The target was small ribosomal subunit protein uS17 from Synechococcus sp. Its site was a stretch of beta strands and adjoining loops, where acidic and basic side chains lay among small nonpolar patches.

Target sequence: MAVKERVGTVVSDKMEKTVVVAVENRFPHPIYKKTVSRTTRYKVHDEDNRCQVGDRVRITETRPLSRSKRWAVAEIMTTKSGS

Starting antibody Fv: VH: EVQLQESGPSLVKPSQTLSLTCSVTGDSITSGYRSWIRKFPGNKLEYMGYILVFDFTYYHPSLKSRISITRDTSKNQYYLQLNSVTTEDTATYYCARNSGEYWGQGTSVTVSS VL: DIVLTQSPATLSVTPGDSVSLSCRASQSVDYLFHWYQQKSHESPRLLIKYAKQLVSGIPSRFSGSGSGTDFTLSINSVETEDFGMYFCQQTFELPYTFGGGTKLEIK

All structures and binding effects here were computed, not measured. Numbering is sequential along each chain, and residues without a VH or VL label belong to the target. Each variant was built on the best design so far, called the baseline.

## Variant 1

Binding was examined with methionine in place of VH Phe54, serine in place of VH Phe56 and aspartate in place of VL Tyr31, and the predicted result was parity with the baseline. Methionine kept target Leu65 but lost His45, serine left Thr62, and VH links to Asp48 and Arg50 disappeared. Aspartate turned a hydrogen bond with Arg56 into a salt bridge, perhaps compensating. The changes were not kept.

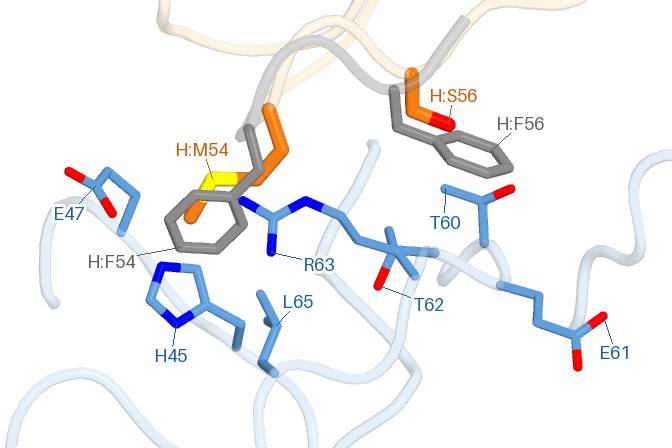
VH Phe54 to methionine and Phe56 to serine near target His45, Thr62 and Leu65, with old side chains gray, new ones orange and target residues blue. These views use one predicted model apiece and draw its polar contacts as dashes; the text counts only contacts that most of the models share.

## Variant 2

As I read the prediction, glutamine in place of VH Glu101 with histidine in place of VL Tyr96 was a non-event for binding, so the baseline stayed. VH position 101 had no stable contact either way. Target Glu5 lost hydrogen bonds from VL Tyr96 and VH Tyr50 but gained one from VH Tyr33, possibly an offset.

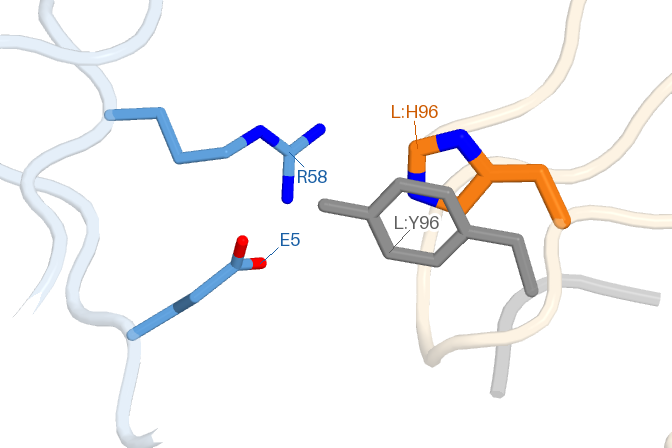
VL Tyr96 to histidine, near target Glu5 and Arg58.

## Variant 3

The computed verdict on leucine in place of VH Phe54 and aspartate in place of VL Tyr96 was greatly reduced binding. No reliable pose emerged. The phenylalanine had rested against target His45 and Leu65, and the tyrosine had hydrogen-bonded to Glu5, which aspartate might repel.

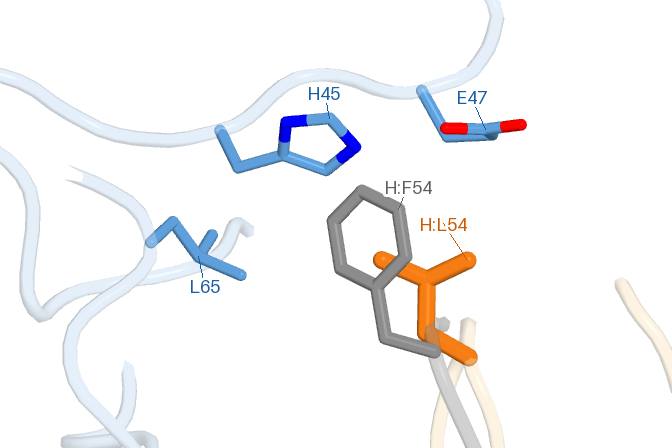
VH Phe54 to leucine, near target His45 and Leu65.

## Variant 4

With glycine in place of VH Asp55 and serine in place of VH Phe56, the binder's predicted hold was weaker, and its placement uncertain. Only the phenylalanine had made steady contact, with target Thr62. The same serine had appeared in variant 1 without net loss, so glycine's flexibility may have contributed.

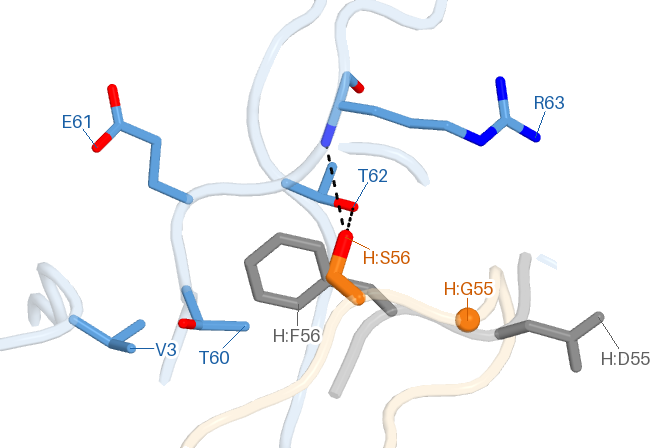
VH Asp55 to glycine and Phe56 to serine, near target Glu61 and Thr62.

## Variant 5

For leucine in place of VH Tyr50, phenylalanine in place of VH Tyr58 and isoleucine in place of VL Tyr50, the predicted result was a large loss, with no dependable pose. The tyrosines had respectively bonded to target Glu5, touched Val3, and bonded to Glu75 while covering Met77. No replacement had a hydroxyl to offer those acids.

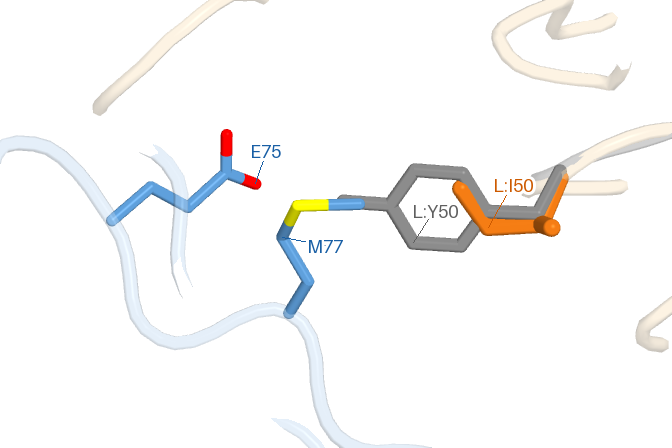
VL Tyr50 to isoleucine, overlaid on the baseline pose near target Glu75 and Met77.

## Variant 6

I read serine in place of VH Asp27 with tyrosine in place of VL Leu94 as a large loss for predicted binding. The complex could not be modelled confidently. Serine lacked the charge for the salt bridge to target Arg50, and tyrosine may have crowded Val3 and Glu5, where leucine had fitted.

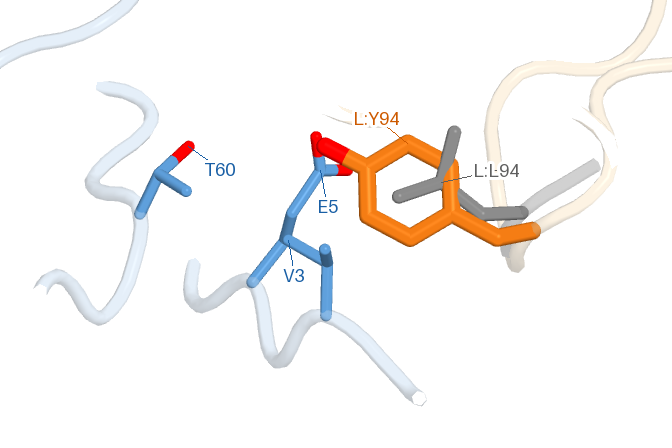
VL Leu94 to tyrosine, overlaid on the baseline pose near target Val3 and Glu5.

## Variant 7

The verdict on isoleucine in place of VH Leu52, arginine in place of VL Leu32 and leucine in place of VL framework Lys49 was much poorer predicted binding, without a trustworthy pose. Isoleucine's branching may have disturbed packing against target Thr60 and Ala74, while arginine risked repelling nearby Arg58. The lysine had made no lasting contact.

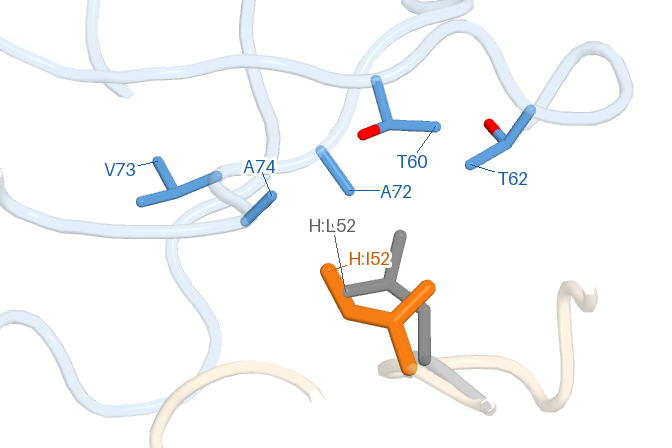
VH Leu52 to isoleucine, overlaid on the baseline pose near target Thr60 and Ala74.

## Variant 8

With asparagine in place of VH Phe54, threonine in place of VH Glu101 and glutamate in place of VH Tyr102, the modelled hold was weaker. Asparagine kept target Leu65 and added a backbone hydrogen bond with Arg63 but lost His45, while VH Val53 left Glu47. The two CDR-H3 positions stayed out of steady contact, so lost packing may have outweighed the new bond.

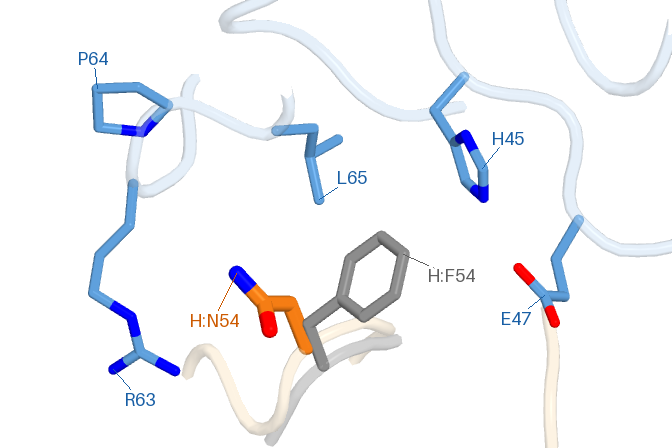
VH Phe54 to asparagine, near target His45, Arg63 and Leu65.

## Variant 9

Binding was examined with histidine in place of VH Ser31 and glutamine in place of VH Phe56, and the predicted result was a gain. Histidine traded a hydrogen bond to target Asp48 for one to Arg50 and lay against both. Glutamine preserved packing on Thr62 and hydrogen-bonded to the backbone of Glu61, which a phenyl ring could not do. These gains apparently outweighed losing the VH Asp27 salt bridge and the VH Tyr50 bond to Glu5. Both changes entered the baseline.

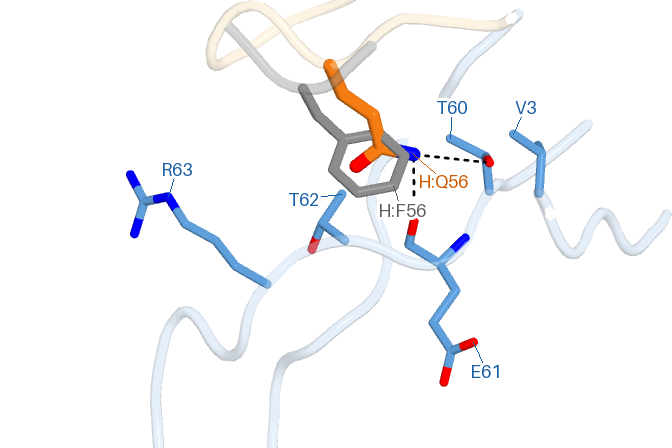
VH Phe56 to glutamine, near target Glu61 and Thr62.

## Variant 10

To my eye, leucine in place of VH Tyr50, lysine in place of VH Gln56 and glutamine in place of VL Tyr31 amounted to a large predicted loss. No convincing pose remained. VH Tyr50 had only grazed the target, but the other changes put hydrogen bonds to Glu61 and Arg56 at risk.

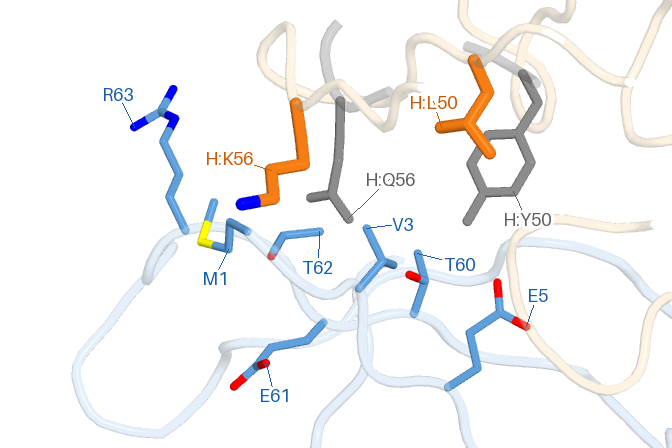
VH Gln56 to lysine and Tyr50 to leucine, near target Glu5 and Glu61.

## Variant 11

The computed verdict on aspartate in place of VH Phe54, histidine in place of VL Tyr50 and serine in place of VL Tyr96 was sharply reduced binding. The pose was unresolved, but aspartate probably suited nonpolar target Leu65 poorly, and the shorter VL side chains may have fallen short of Glu75 and Glu5.

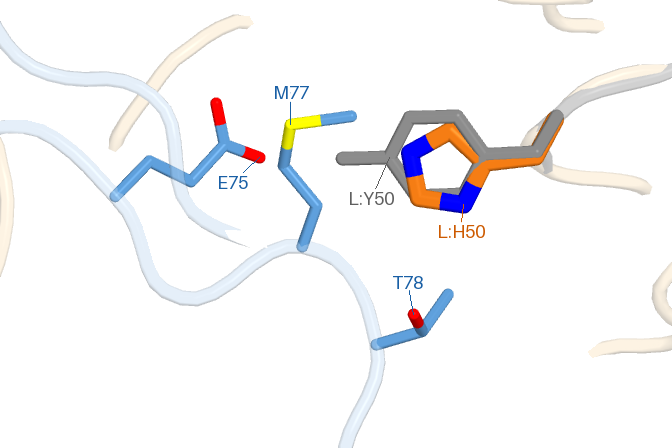
VL Tyr50 to histidine, overlaid on the baseline pose near target Glu75 and Met77.

## Variant 12

With serine in place of VH Gly32, aspartate in place of VL Gln53 and leucine in place of VL Tyr96, the predicted hold was far weaker, with no secure placement. The first two positions had merely brushed target Ala74 and Thr78. Leucine could not replace tyrosine's hydrogen bond to Glu5, one plausible cost.

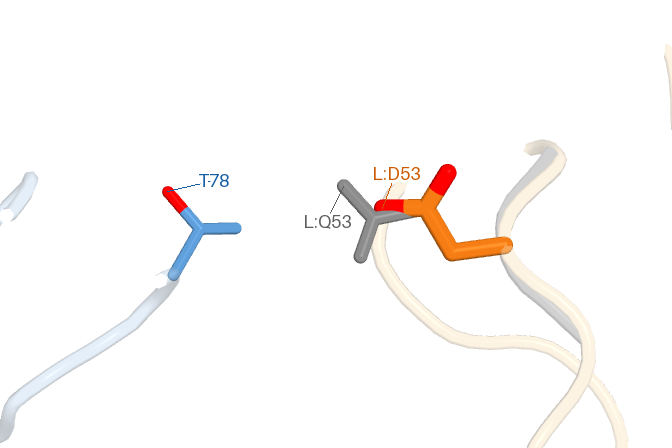
VL Gln53 to aspartate, overlaid on the baseline pose near target Thr78.

## Variant 13

For serine in place of VH His31, alanine in place of VH Tyr33 and leucine in place of VH Val53, the computed result was a large loss. Serine kept target Arg50 but lost Asp48, and leucine added His45 to its Glu47 contact. Alanine made only a backbone bond with Ala74, suggesting that tyrosine's packing and its bond to Glu75 were missed.

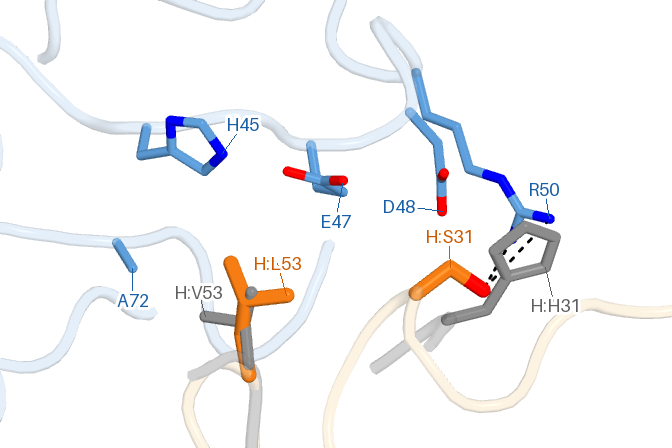
VH His31 to serine and Val53 to leucine, near target His45, Asp48 and Arg50.

## Variant 14

The way I saw it, serine in place of VH His31, phenylalanine in place of VH Leu52 and asparagine in place of VL Thr91 made a large gain for predicted binding. The broader ring kept target Thr60 and Ala74 and reached Ala72 and Val73. Serine bonded to Asp48 instead of Arg50, and asparagine preserved the hydrogen bonding to Arg58.

Elsewhere, VH Asp27 regained its salt bridge with Arg50, and VH Tyr33 shifted from Glu75 toward Glu5 and Arg58. Fuller coverage of the strand was a plausible cause, though no change was tested alone. All three entered the baseline.

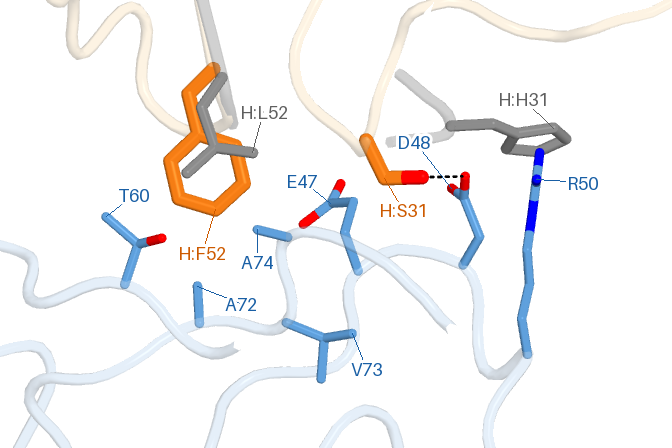
VH Leu52 to phenylalanine and His31 to serine, near target Asp48, Thr60 and Ala74.

## Variant 15

The verdict on threonine in place of VH Ser31, aspartate in place of VH Tyr33 and glycine in place of VL Tyr96 was far lower predicted binding, with no credible pose. Serine had bonded to target Asp48, and both tyrosines to Glu5. Removing both donors while adding negative charge probably left Glu5 poorly matched.

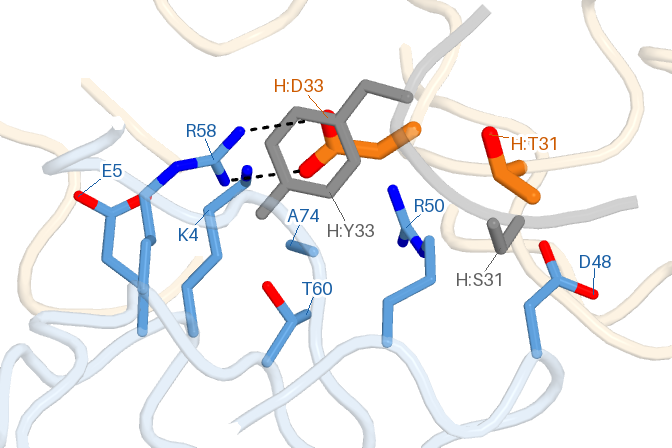
VH Tyr33 to aspartate and Ser31 to threonine, near target Glu5, Asp48 and Arg58.

## Variant 16

With leucine in place of VH Tyr33, tyrosine in place of VH Phe54 and leucine in place of VL Phe92, the modelled hold was much weaker. VH Leu33 kept only target Ala74, losing Glu5, Arg58 and Thr60, and the salt bridge to Arg50 vanished. The new tyrosine's hydrogen bond to His45 apparently could not compensate. VL position 92 remained peripheral.

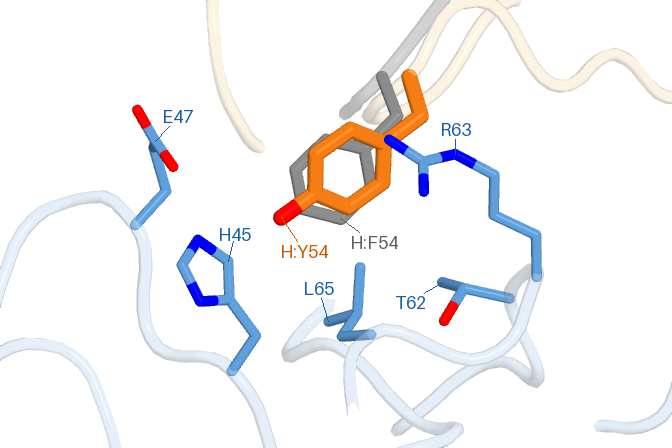
VH Phe54 to tyrosine, near target His45, Arg63 and Leu65.

## Variant 17

Binding was examined with glutamate in place of VH Asp27, alanine in place of VH Val53 and isoleucine in place of VH Gln56, and the predicted result was a large loss. Glutamate lost target Arg50 despite keeping the charge, and neighbouring bonds to Asp48 went too. Alanine gave up only glancing contacts. Isoleucine still touched Thr62 but could not bond to the Glu61 backbone.

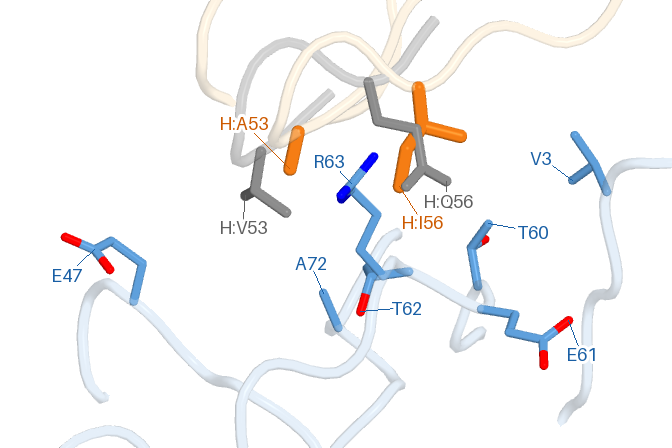
VH Gln56 to isoleucine and Val53 to alanine, near target Glu47, Glu61 and Thr62.

## Variant 18

I took tyrosine in place of VH Phe52 with aspartate in place of VL Asn91 as a large loss for predicted binding. Aspartate might have complemented target Arg58, whereas tyrosine's hydroxyl may have been costly to bury near Ala72 and Val73. Without a reliable pose, the cause stayed open.

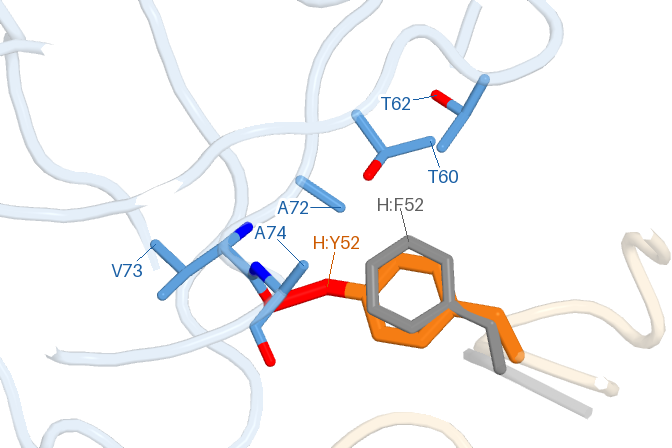
VH Phe52 to tyrosine, near target Thr60, Ala72 and Val73.

## The resulting design

The best design overall was variant 14: VH: EVQLQESGPSLVKPSQTLSLTCSVTGDSITSGYRSWIRKFPGNKLEYMGYIFVFDQTYYHPSLKSRISITRDTSKNQYYLQLNSVTTEDTATYYCARNSGEYWGQGTSVTVSS VL: DIVLTQSPATLSVTPGDSVSLSCRASQSVDYLFHWYQQKSHESPRLLIKYAKQLVSGIPSRFSGSGSGTDFTLSINSVETEDFGMYFCQQNFELPYTFGGGTKLEIK

It carried phenylalanine in place of VH Leu52, glutamine in place of VH Phe56 and asparagine in place of VL Thr91, with VH position 31 back to serine. Its predicted binding was far better than the start's, and its interface was modelled with moderate confidence.

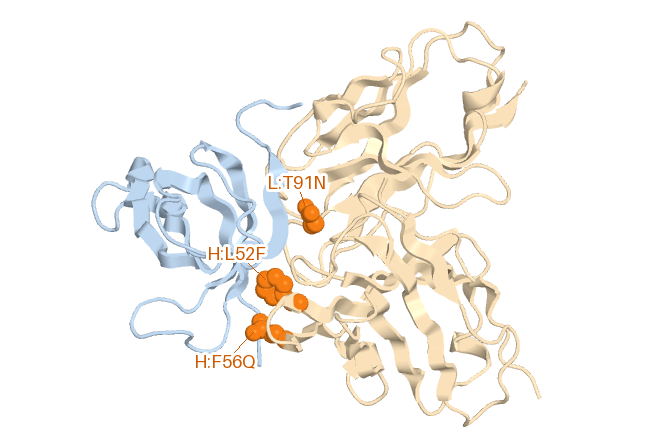
The whole final complex, target pale blue and binder pale orange, with side chains differing from the start as orange spheres.

Although changes always came in groups, the predictions favored phenylalanine at VH 52 over target Thr60 and Ala72 to Ala74, phenylalanine at VH 54 against His45 and Leu65, and glutamine at VH 56 for the Glu61 backbone. They favored tyrosines facing the target's acids: VH 33 and VL 96 at Glu5, and VL 50 at Glu75. Short polar side chains completed the interface, with VH Asp27 at Arg50, VH Thr30 and VH Ser31 at Asp48, and VL Asn91 at Arg58.

The predictions argued against shrinking VH Tyr33, putting charge on the nonpolar patches, or removing several hydrogen-bond donors together. Even conservative changes at VH 27 and VH 52 accompanied large predicted losses, suggesting that length and shape mattered alongside chemical class.